# An antibody Fv against a STAS/SEC14 domain-containing protein

Our starting design is an antibody Fv whose heavy-chain loops sit over the Leu11 to Gly15 stretch of its target, a STAS/SEC14 domain-containing protein from Rhodospirillales.

Target: MDTDFEFDMRLDDNGVLLFKFGGVFDVEQWADRQRAATARLFGNGIDPGLPAVVDLRGFIPPQGDWNKIAKLVFARSQTMGETRQRCALITGGNFCIDLACRFYIVSKAFMSRTKCETRTFCTFEDGYAWAAENFVTPVPSRLH

Starting design: VH: DVQLQESGPGLVKPSQSLSLTCSVTGYSISSRGFWNWIRQFPGNKLEWMGYILYRGKTLYNPSLKNRVSITRDTSKNQFFLKLNSVTAEDTARYYCTRGRNKYQYWGQGTLVTVSA VL: DIVMTQSQKFMSTSVGDRVSITCKASQNIEKYLAWYQQKPGQSPKLLIYSASTRYTGVPDRFTGSGSGTDFTLTINNMKSEDLADYFCQQNYQLPSTFGAGTKLELK

Structure prediction before any mutation:
Amino acid sequence: MDTDFEFDMRLDDNGVLLFKFGGVFDVEQWADRQRAATARLFGNGIDPGLPAVVDLRGFIPPQGDWNKIAKLVFARSQTMGETRQRCALITGGNFCIDLACRFYIVSKAFMSRTKCETRTFCTFEDGYAWAAENFVTPVPSRLH
Amino acid sequence: DVQLQESGPGLVKPSQSLSLTCSVTGYSISSRGFWNWIRQFPGNKLEWMGYILYRGKTLYNPSLKNRVSITRDTSKNQFFLKLNSVTAEDTARYYCTRGRNKYQYWGQGTLVTVSA
Amino acid sequence: DIVMTQSQKFMSTSVGDRVSITCKASQNIEKYLAWYQQKPGQSPKLLIYSASTRYTGVPDRFTGSGSGTDFTLTINNMKSEDLADYFCQQNYQLPSTFGAGTKLELK
């Protein structure tokens, strides 16, 4: 019956941002909690180049105008800056969540064609593996 | 398989700068992770000094404001600690580590004594 | 800064005993707490993270518990190799901070 909004933001040891949503989405509570978590985790500010995994499997969209809600979410996210790294959206195969995510991805592509890769995934494991895929940087040869 | 090793002078005079090197093998410091300096004072107290992120951004313990800097040379897979204007109170064993939520990889530590 | 308090600096124990080491945070840190073991001449070794999750290779006799402000590391069936210093550490917010340590001694 009562599905209170839940939100968690973490930063793992690999430098991947982990978000988890649950319950009925509340944009004002989300904005406040994300701002507080960002200050707690980063102090002076966020590095916009961090990859992200957004777990939406517990997300319950609020009843109402979906277009208006999406616009509000987008406007609020602008204050956090845009990552130039991968962003994995974990939908768990939920049709409504997956459709909303795909619409968001297409809308974002009109604004910035090549800046940020965003994809949907059914499982957390697959999304994380893709988002946190390591750059191959040569390990220094043994020093002489 | 990640290994870290500290190196640098063991004795530093007051008012000078302390400079240490962390050499990393088995993992690229520009690949992923937080690369930290943590020191341990006589009496065992541990203090996190700061990190350099795999993307190069740094963050320092406010208690060391203006005295500490952390840099890196990704071609040598090394990161560095510089601590300015040292006093005897900076005498400690200095460790380099990898981690943010937990520090799972530690170097062996190097003792730095600040004495005239 | 979040202050981590280990109220007992020394604890006397015997092989085979159950030992509980406490750590108190100055504010709610949820479960963002880790425990480290340090033997003389060695660097700290991670034992427990997220308050209760054992790190790989850590014996089952080490268990962590607690959330919020009060945390406990318990060693069941204490062994002589467990004589060491034990530190808690929070990573809820920066700067990361450590307790002053608890030293386990024989007797």

The prefixes H: and L: mark the binder's heavy and light chains, each numbered sequentially; unprefixed residues are the target's. CDR-H3 hydrogen-bonds to Asp13, CDR-H2 reaches Phe42 and Leu50, and the light chain rests against Arg10 and Arg40. Every structure and binding effect here is computed, not measured.

## H:Arg32 to Gly, H:Phe34 to Ala

H:Arg32 touches Asn14 and the Glu133 backbone, while H:Phe34 lies against Leu11, Asp13 and Gly15. The predicted consequence is far worse binding. No reliable pose emerges, perhaps because these small replacements leave CDR-H1 little to pack with.

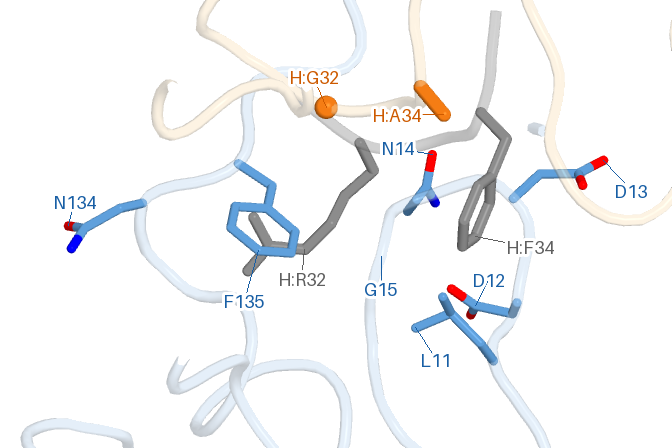
H:Arg32 to Gly and H:Phe34 to Ala near Leu11 and Asn14, with old side chains gray, new ones orange and target residues blue. Dashes in these pictures mark polar contacts in a single prediction; some don't hold up in repeat predictions, and the text doesn't count them.

## H:Tyr27 to Leu, H:Gly33 to Leu, H:Phe34 to Ile, L:Tyr92 to Arg

H:Tyr27 has no stable contact, H:Gly33 hydrogen-bonds backbone to backbone with Asn14, H:Phe34 covers Leu11, and L:Tyr92 holds Arg40. With these mutations, predicted binding weakens sharply. The pose is again uncertain; crowding at Asn14 or repulsion from Arg40 could be responsible.

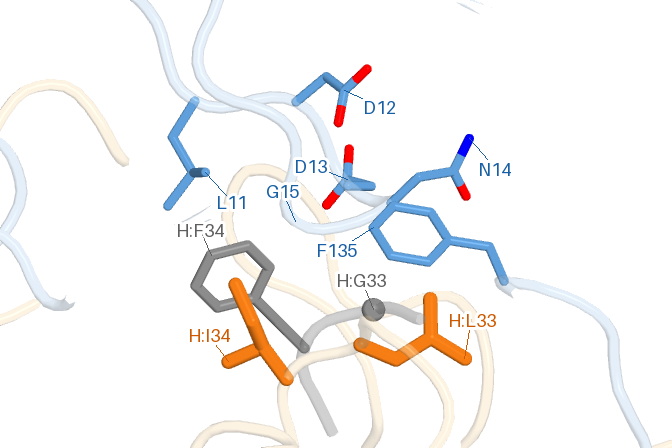
H:Phe34 to Ile and H:Gly33 to Leu beside Leu11 through Gly15.

## H:Ser28 to Leu, H:Asn101 to Tyr

H:Ser28 grazes Thr137 and Val139; H:Asn101 hydrogen-bonds to Leu11 and Asp13. In silico, affinity declines relative to the running best. H:Leu28 finds no partner, while H:Tyr101 keeps those bonds and adds packing on Leu11 and Asp12. H:Tyr54 loses Leu50, which may offset that gain.

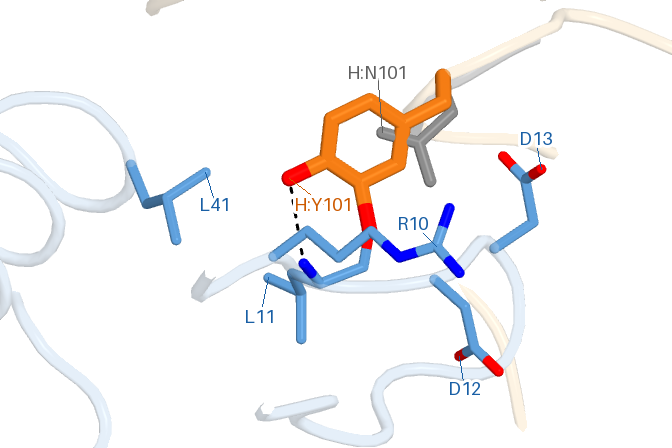
H:Asn101 to Tyr near Leu11, Asp12 and Asp13.

## H:Phe34 to Ile, L:Leu94 to Ile

H:Phe34 sits on Leu11, Asp13 and Gly15, whereas L:Leu94 only brushes Arg40 and Leu41. Here the modelled binding improves, and this mutant becomes the running best. H:Ile34 keeps the same partners, L:Ile94 reaches Ile46, and a shifted pose pairs H:Lys57 with Asp47. The branched side chains may seat better, though we cannot separate their effects.

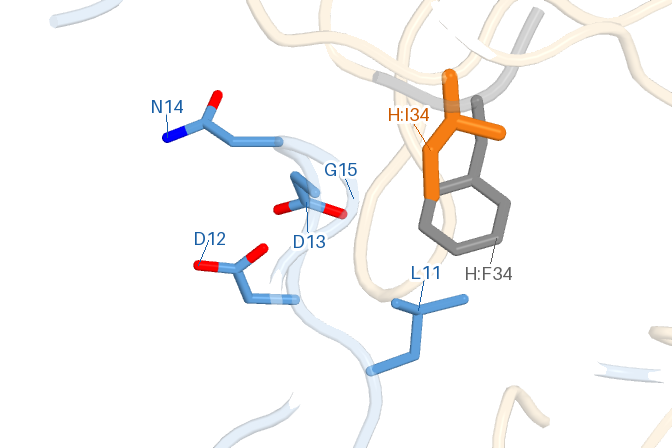
H:Phe34 to Ile against Leu11, Asp13 and Gly15.

## H:Arg32 to Gly, H:Leu59 to Ile

H:Arg32 now contacts Asn14, Tyr128 and Ala132, and H:Leu59 contacts Gly45 and Ile46. With this pair, predicted binding holds steady, so neither is kept. The pose moves: H:Gly32 skims Asn14, H:Ile59 meets Phe42, and H:Tyr54 gains Pro51. The arginine looks dispensable, casting suspicion on H:Ala34 in our first mutant.

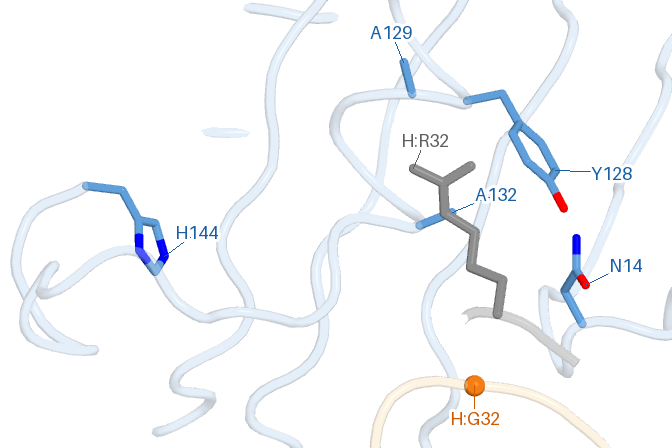
H:Arg32 to Gly near Asn14, Tyr128 and Ala132.

## H:Lys57 to Phe, L:Lys31 to Asn, L:Tyr32 to Glu, L:Ser96 to Leu

H:Lys57 forms a salt bridge with Asp47, and L:Tyr32 touches Asp8 and Arg10; L:Lys31 and L:Ser96 have no steady partners. Computed affinity improves over the running best, and all four mutations carry forward.

In the shifted pose, H:Phe57 lies on Pro48, L:Glu32 forms a salt bridge with Arg10, and L:Ile94 gains a backbone hydrogen bond with Arg40. L:Asn31 grazes Arg10, and L:Leu96 stays off the target. Aromatic packing on proline and better charge matching near Arg10 are plausible contributors.

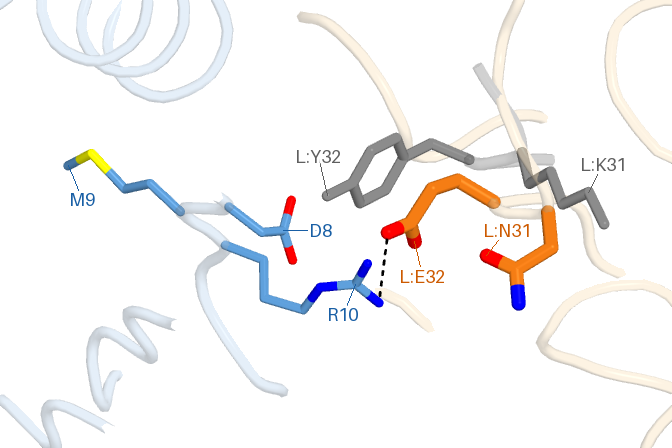
L:Tyr32 to Glu and L:Lys31 to Asn near Asp8 and Arg10.

## H:Ile34 to Leu, H:Gly56 to Leu

H:Ile34 rests on Leu11 and Gly15; H:Gly56 makes no lasting contact. The prediction for this mutant is worse binding. H:Leu34 touches Asp13 instead, H:Leu56 finds nothing, and H:Tyr54 loses Gly15. Either altered branching or loss of a flexible glycine could disturb the fit.

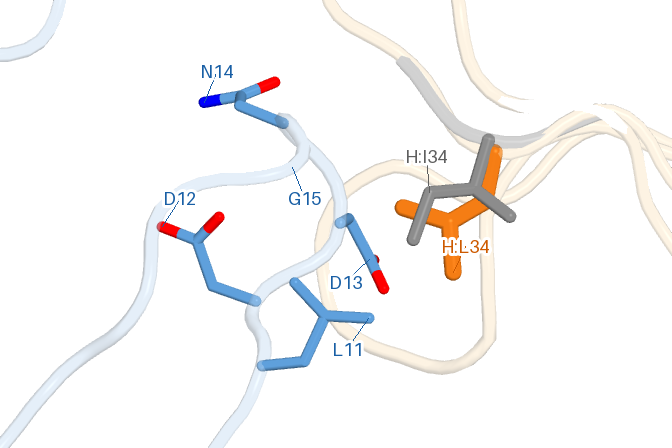
H:Ile34 to Leu near Leu11, Asp13 and Gly15.

## H:Arg32 to Met, H:Lys102 to Asn

H:Arg32 contacts Asn14 and Ala132, while H:Lys102 binds Asp13 through a salt bridge and a backbone hydrogen bond. With these mutations, modelled binding holds, and the running best stays. H:Met32 keeps both partners and adds Phe135; H:Asn102 hardly reaches Asp13. Either the salt bridge matters little or the new packing compensates.

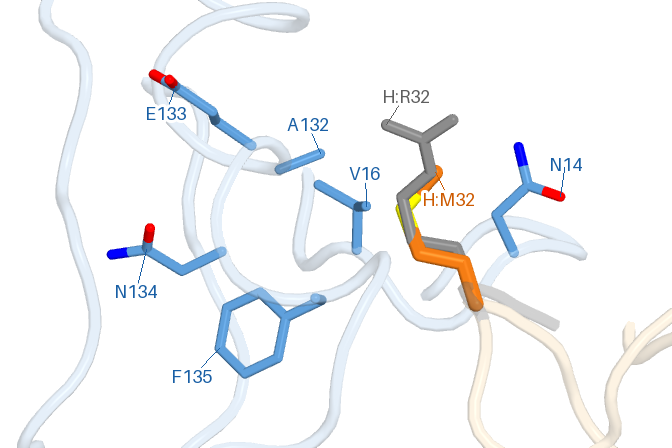
H:Arg32 to Met near Asn14, Ala132 and Phe135.

## H:Ile34 to Asn, H:Gly56 to Asp, H:Gly99 to Val, H:Arg100 to Ser

H:Ile34 and H:Arg100 both pack against Leu11, and the H:Arg100 backbone bonds to Asp13. H:Gly99 skims Asp13; H:Gly56 has no partner. In silico, affinity falls far below the running best. Without a dependable pose, we can only suspect lost packing on Leu11 or strain from replacing glycines.

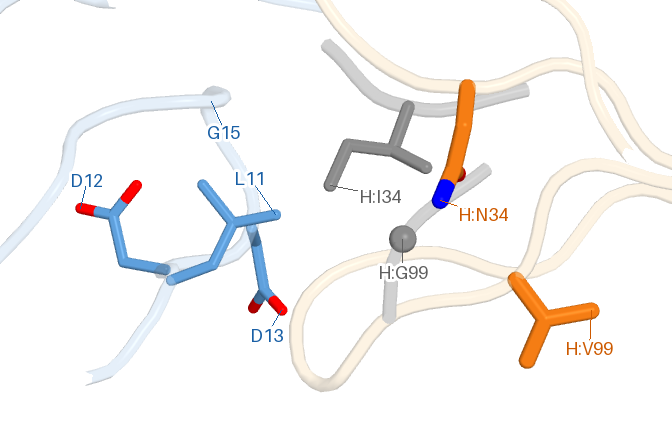
H:Ile34 to Asn and H:Gly99 to Val near Leu11 and Asp13.

## H:Arg55 to Lys, H:Phe57 to Lys, H:Asn101 to Asp, H:Lys102 to Tyr

H:Arg55 has no steady contact, H:Phe57 covers Pro48, and H:Asn101 and H:Lys102 both engage Asp13. The computed result is much worse binding. H:Lys55 grazes Gln85, H:Lys57 leaves Pro48, and salt bridges to Asp13 and Arg10 disappear. H:Asp101 puts negative charge beside Asp13, which probably adds repulsion.

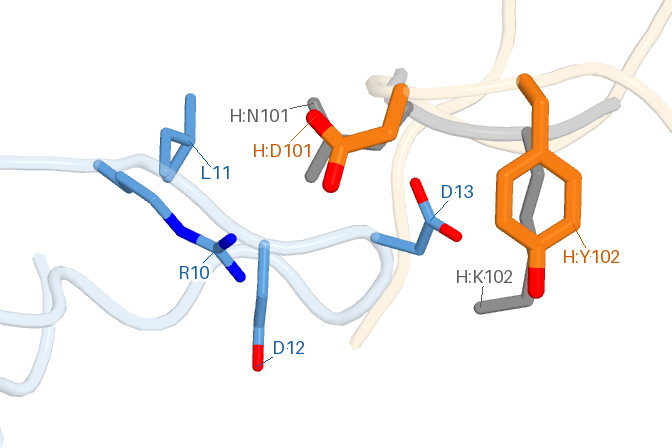
H:Asn101 to Asp and H:Lys102 to Tyr near Leu11 and Asp13.

## H:Gly33 to Lys, L:Ile94 to Arg

These residues make backbone hydrogen bonds, H:Gly33 with Asn14 and L:Ile94 with Arg40. With both replaced, predicted binding weakens greatly. Neither newcomer holds the target, the pose shifts, and H:Phe57 loses Pro48. Long, charged side chains may not fit where the backbones approach so closely.

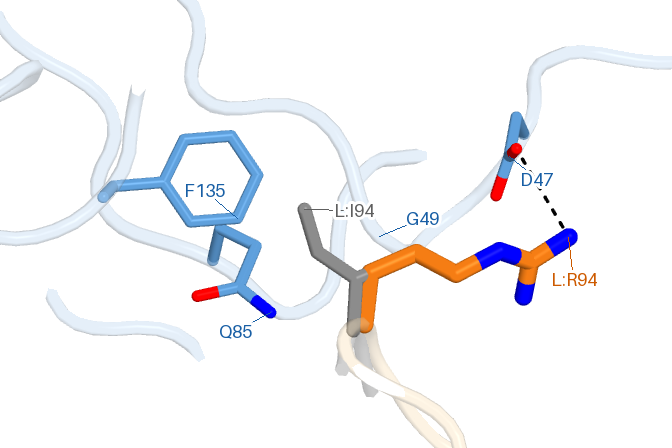
L:Ile94 to Arg, with the old binder laid onto the new pose, alongside Asp47, Gly49, Gln85 and Phe135.

## H:Gly33 to His, H:Leu53 to Val, H:Phe57 to Trp, H:Arg100 to Gly

H:Gly33 bonds to Asn14, H:Leu53 touches Leu50, H:Phe57 covers Pro48, and H:Arg100 meets Leu11 and Asp13. Computed affinity drops far below the running best. H:His33 adds bonds to Asp13 and Asn14, and H:Trp57 adds Phe42. However, H:Val53 scarcely reaches Leu50, H:Gly100 gives up Leu11, and H:Arg98 loses Asn14; these losses apparently dominate.

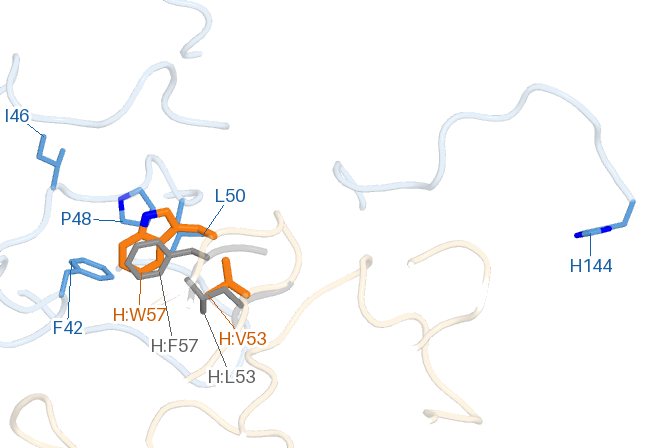
H:Phe57 to Trp and H:Leu53 to Val near Phe42, Pro48 and Leu50.

## H:Phe57 to Lys, H:Lys102 to Tyr

Again, H:Phe57 starts on Pro48 and H:Lys102 on Asp13. For this pair, the prediction is worse binding. H:Lys57 moves to Asp47, and H:Tyr102 only brushes Asp13. The decline is milder than when H:Lys55 and H:Asp101 accompany them, consistent with a penalty for acid beside Asp13.

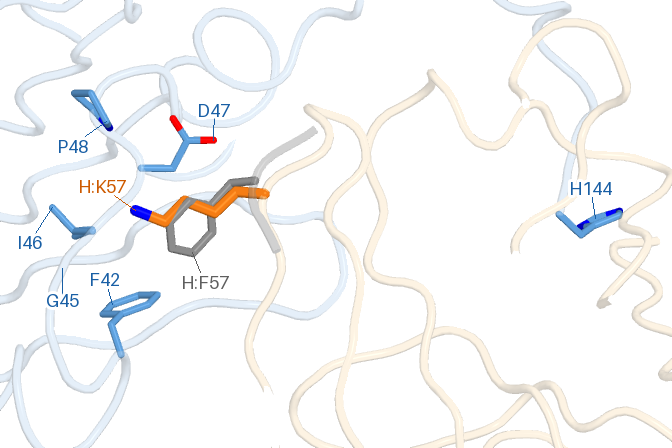
H:Phe57 to Lys near Asp47 and Pro48.

## H:Arg32 to Trp, H:Tyr54 to Gln, H:Arg55 to Lys, H:Lys102 to His

H:Arg32 touches Asn14 and Ala132, H:Tyr54 holds Gly15 and Leu50, H:Arg55 is unengaged, and H:Lys102 pairs with Asp13. With these mutations, modelled binding weakens. H:Trp32 spreads onto Pro51, Asn134 and Phe135, but H:Gln54 and H:His102 make only glancing contact, and H:Lys55 none. Losing the tyrosine's packing and hydrogen bond is a plausible cause.

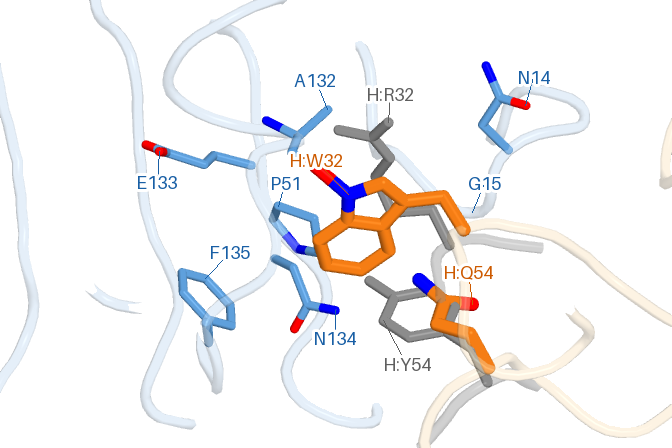
H:Arg32 to Trp and H:Tyr54 to Gln near Asn14, Gly15 and Phe135.

## What this target wants

The overall best carries H:Ile34, H:Phe57, L:Asn31, L:Glu32, L:Ile94 and L:Leu96. Its predicted binding is far better than the starting design's, with moderate confidence in the interface.

Final design: VH: DVQLQESGPGLVKPSQSLSLTCSVTGYSISSRGIWNWIRQFPGNKLEWMGYILYRGFTLYNPSLKNRVSITRDTSKNQFFLKLNSVTAEDTARYYCTRGRNKYQYWGQGTLVTVSA VL: DIVMTQSQKFMSTSVGDRVSITCKASQNIENELAWYQQKPGQSPKLLIYSASTRYTGVPDRFTGSGSGTDFTLTINNMKSEDLADYFCQQNYQIPLTFGAGTKLELK

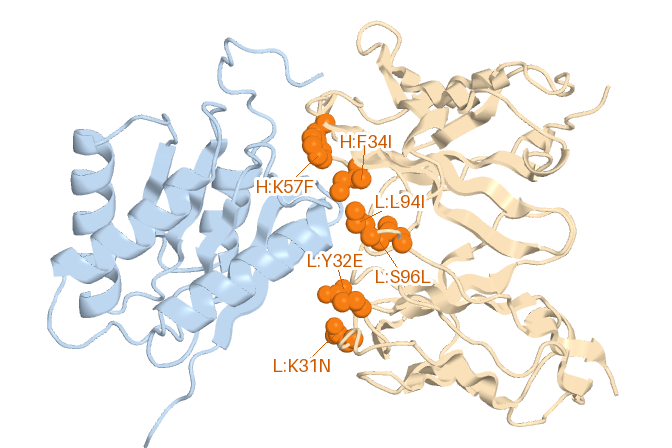
The final complex, with the target pale blue, the binder pale orange, and side chains that differ from the start as orange spheres.

The predictions favor a close fit around Leu11 to Gly15: H:Gly33 and H:Arg98 bonding to Asn14, hydrophobic H:Ile34 and long H:Arg100 against Leu11, and the backbone of H:Arg100 to H:Lys102 holding Asp13. Nearby, they favor aromatic H:Tyr54 on Gly15 and Leu50, H:Leu53 on Leu50, and H:Phe57 on Pro48. The light chain supplies acidic L:Glu32 for Arg10, with L:Tyr92 and L:Ile94 holding Arg40.

H:Arg32 appears replaceable. The predictions discourage enlarging H:Gly33, making H:Ile34 tiny or polar, and placing acid beside Asp13 or arginine near Arg40. Because every mutant combines mutations, these individual preferences remain inferences.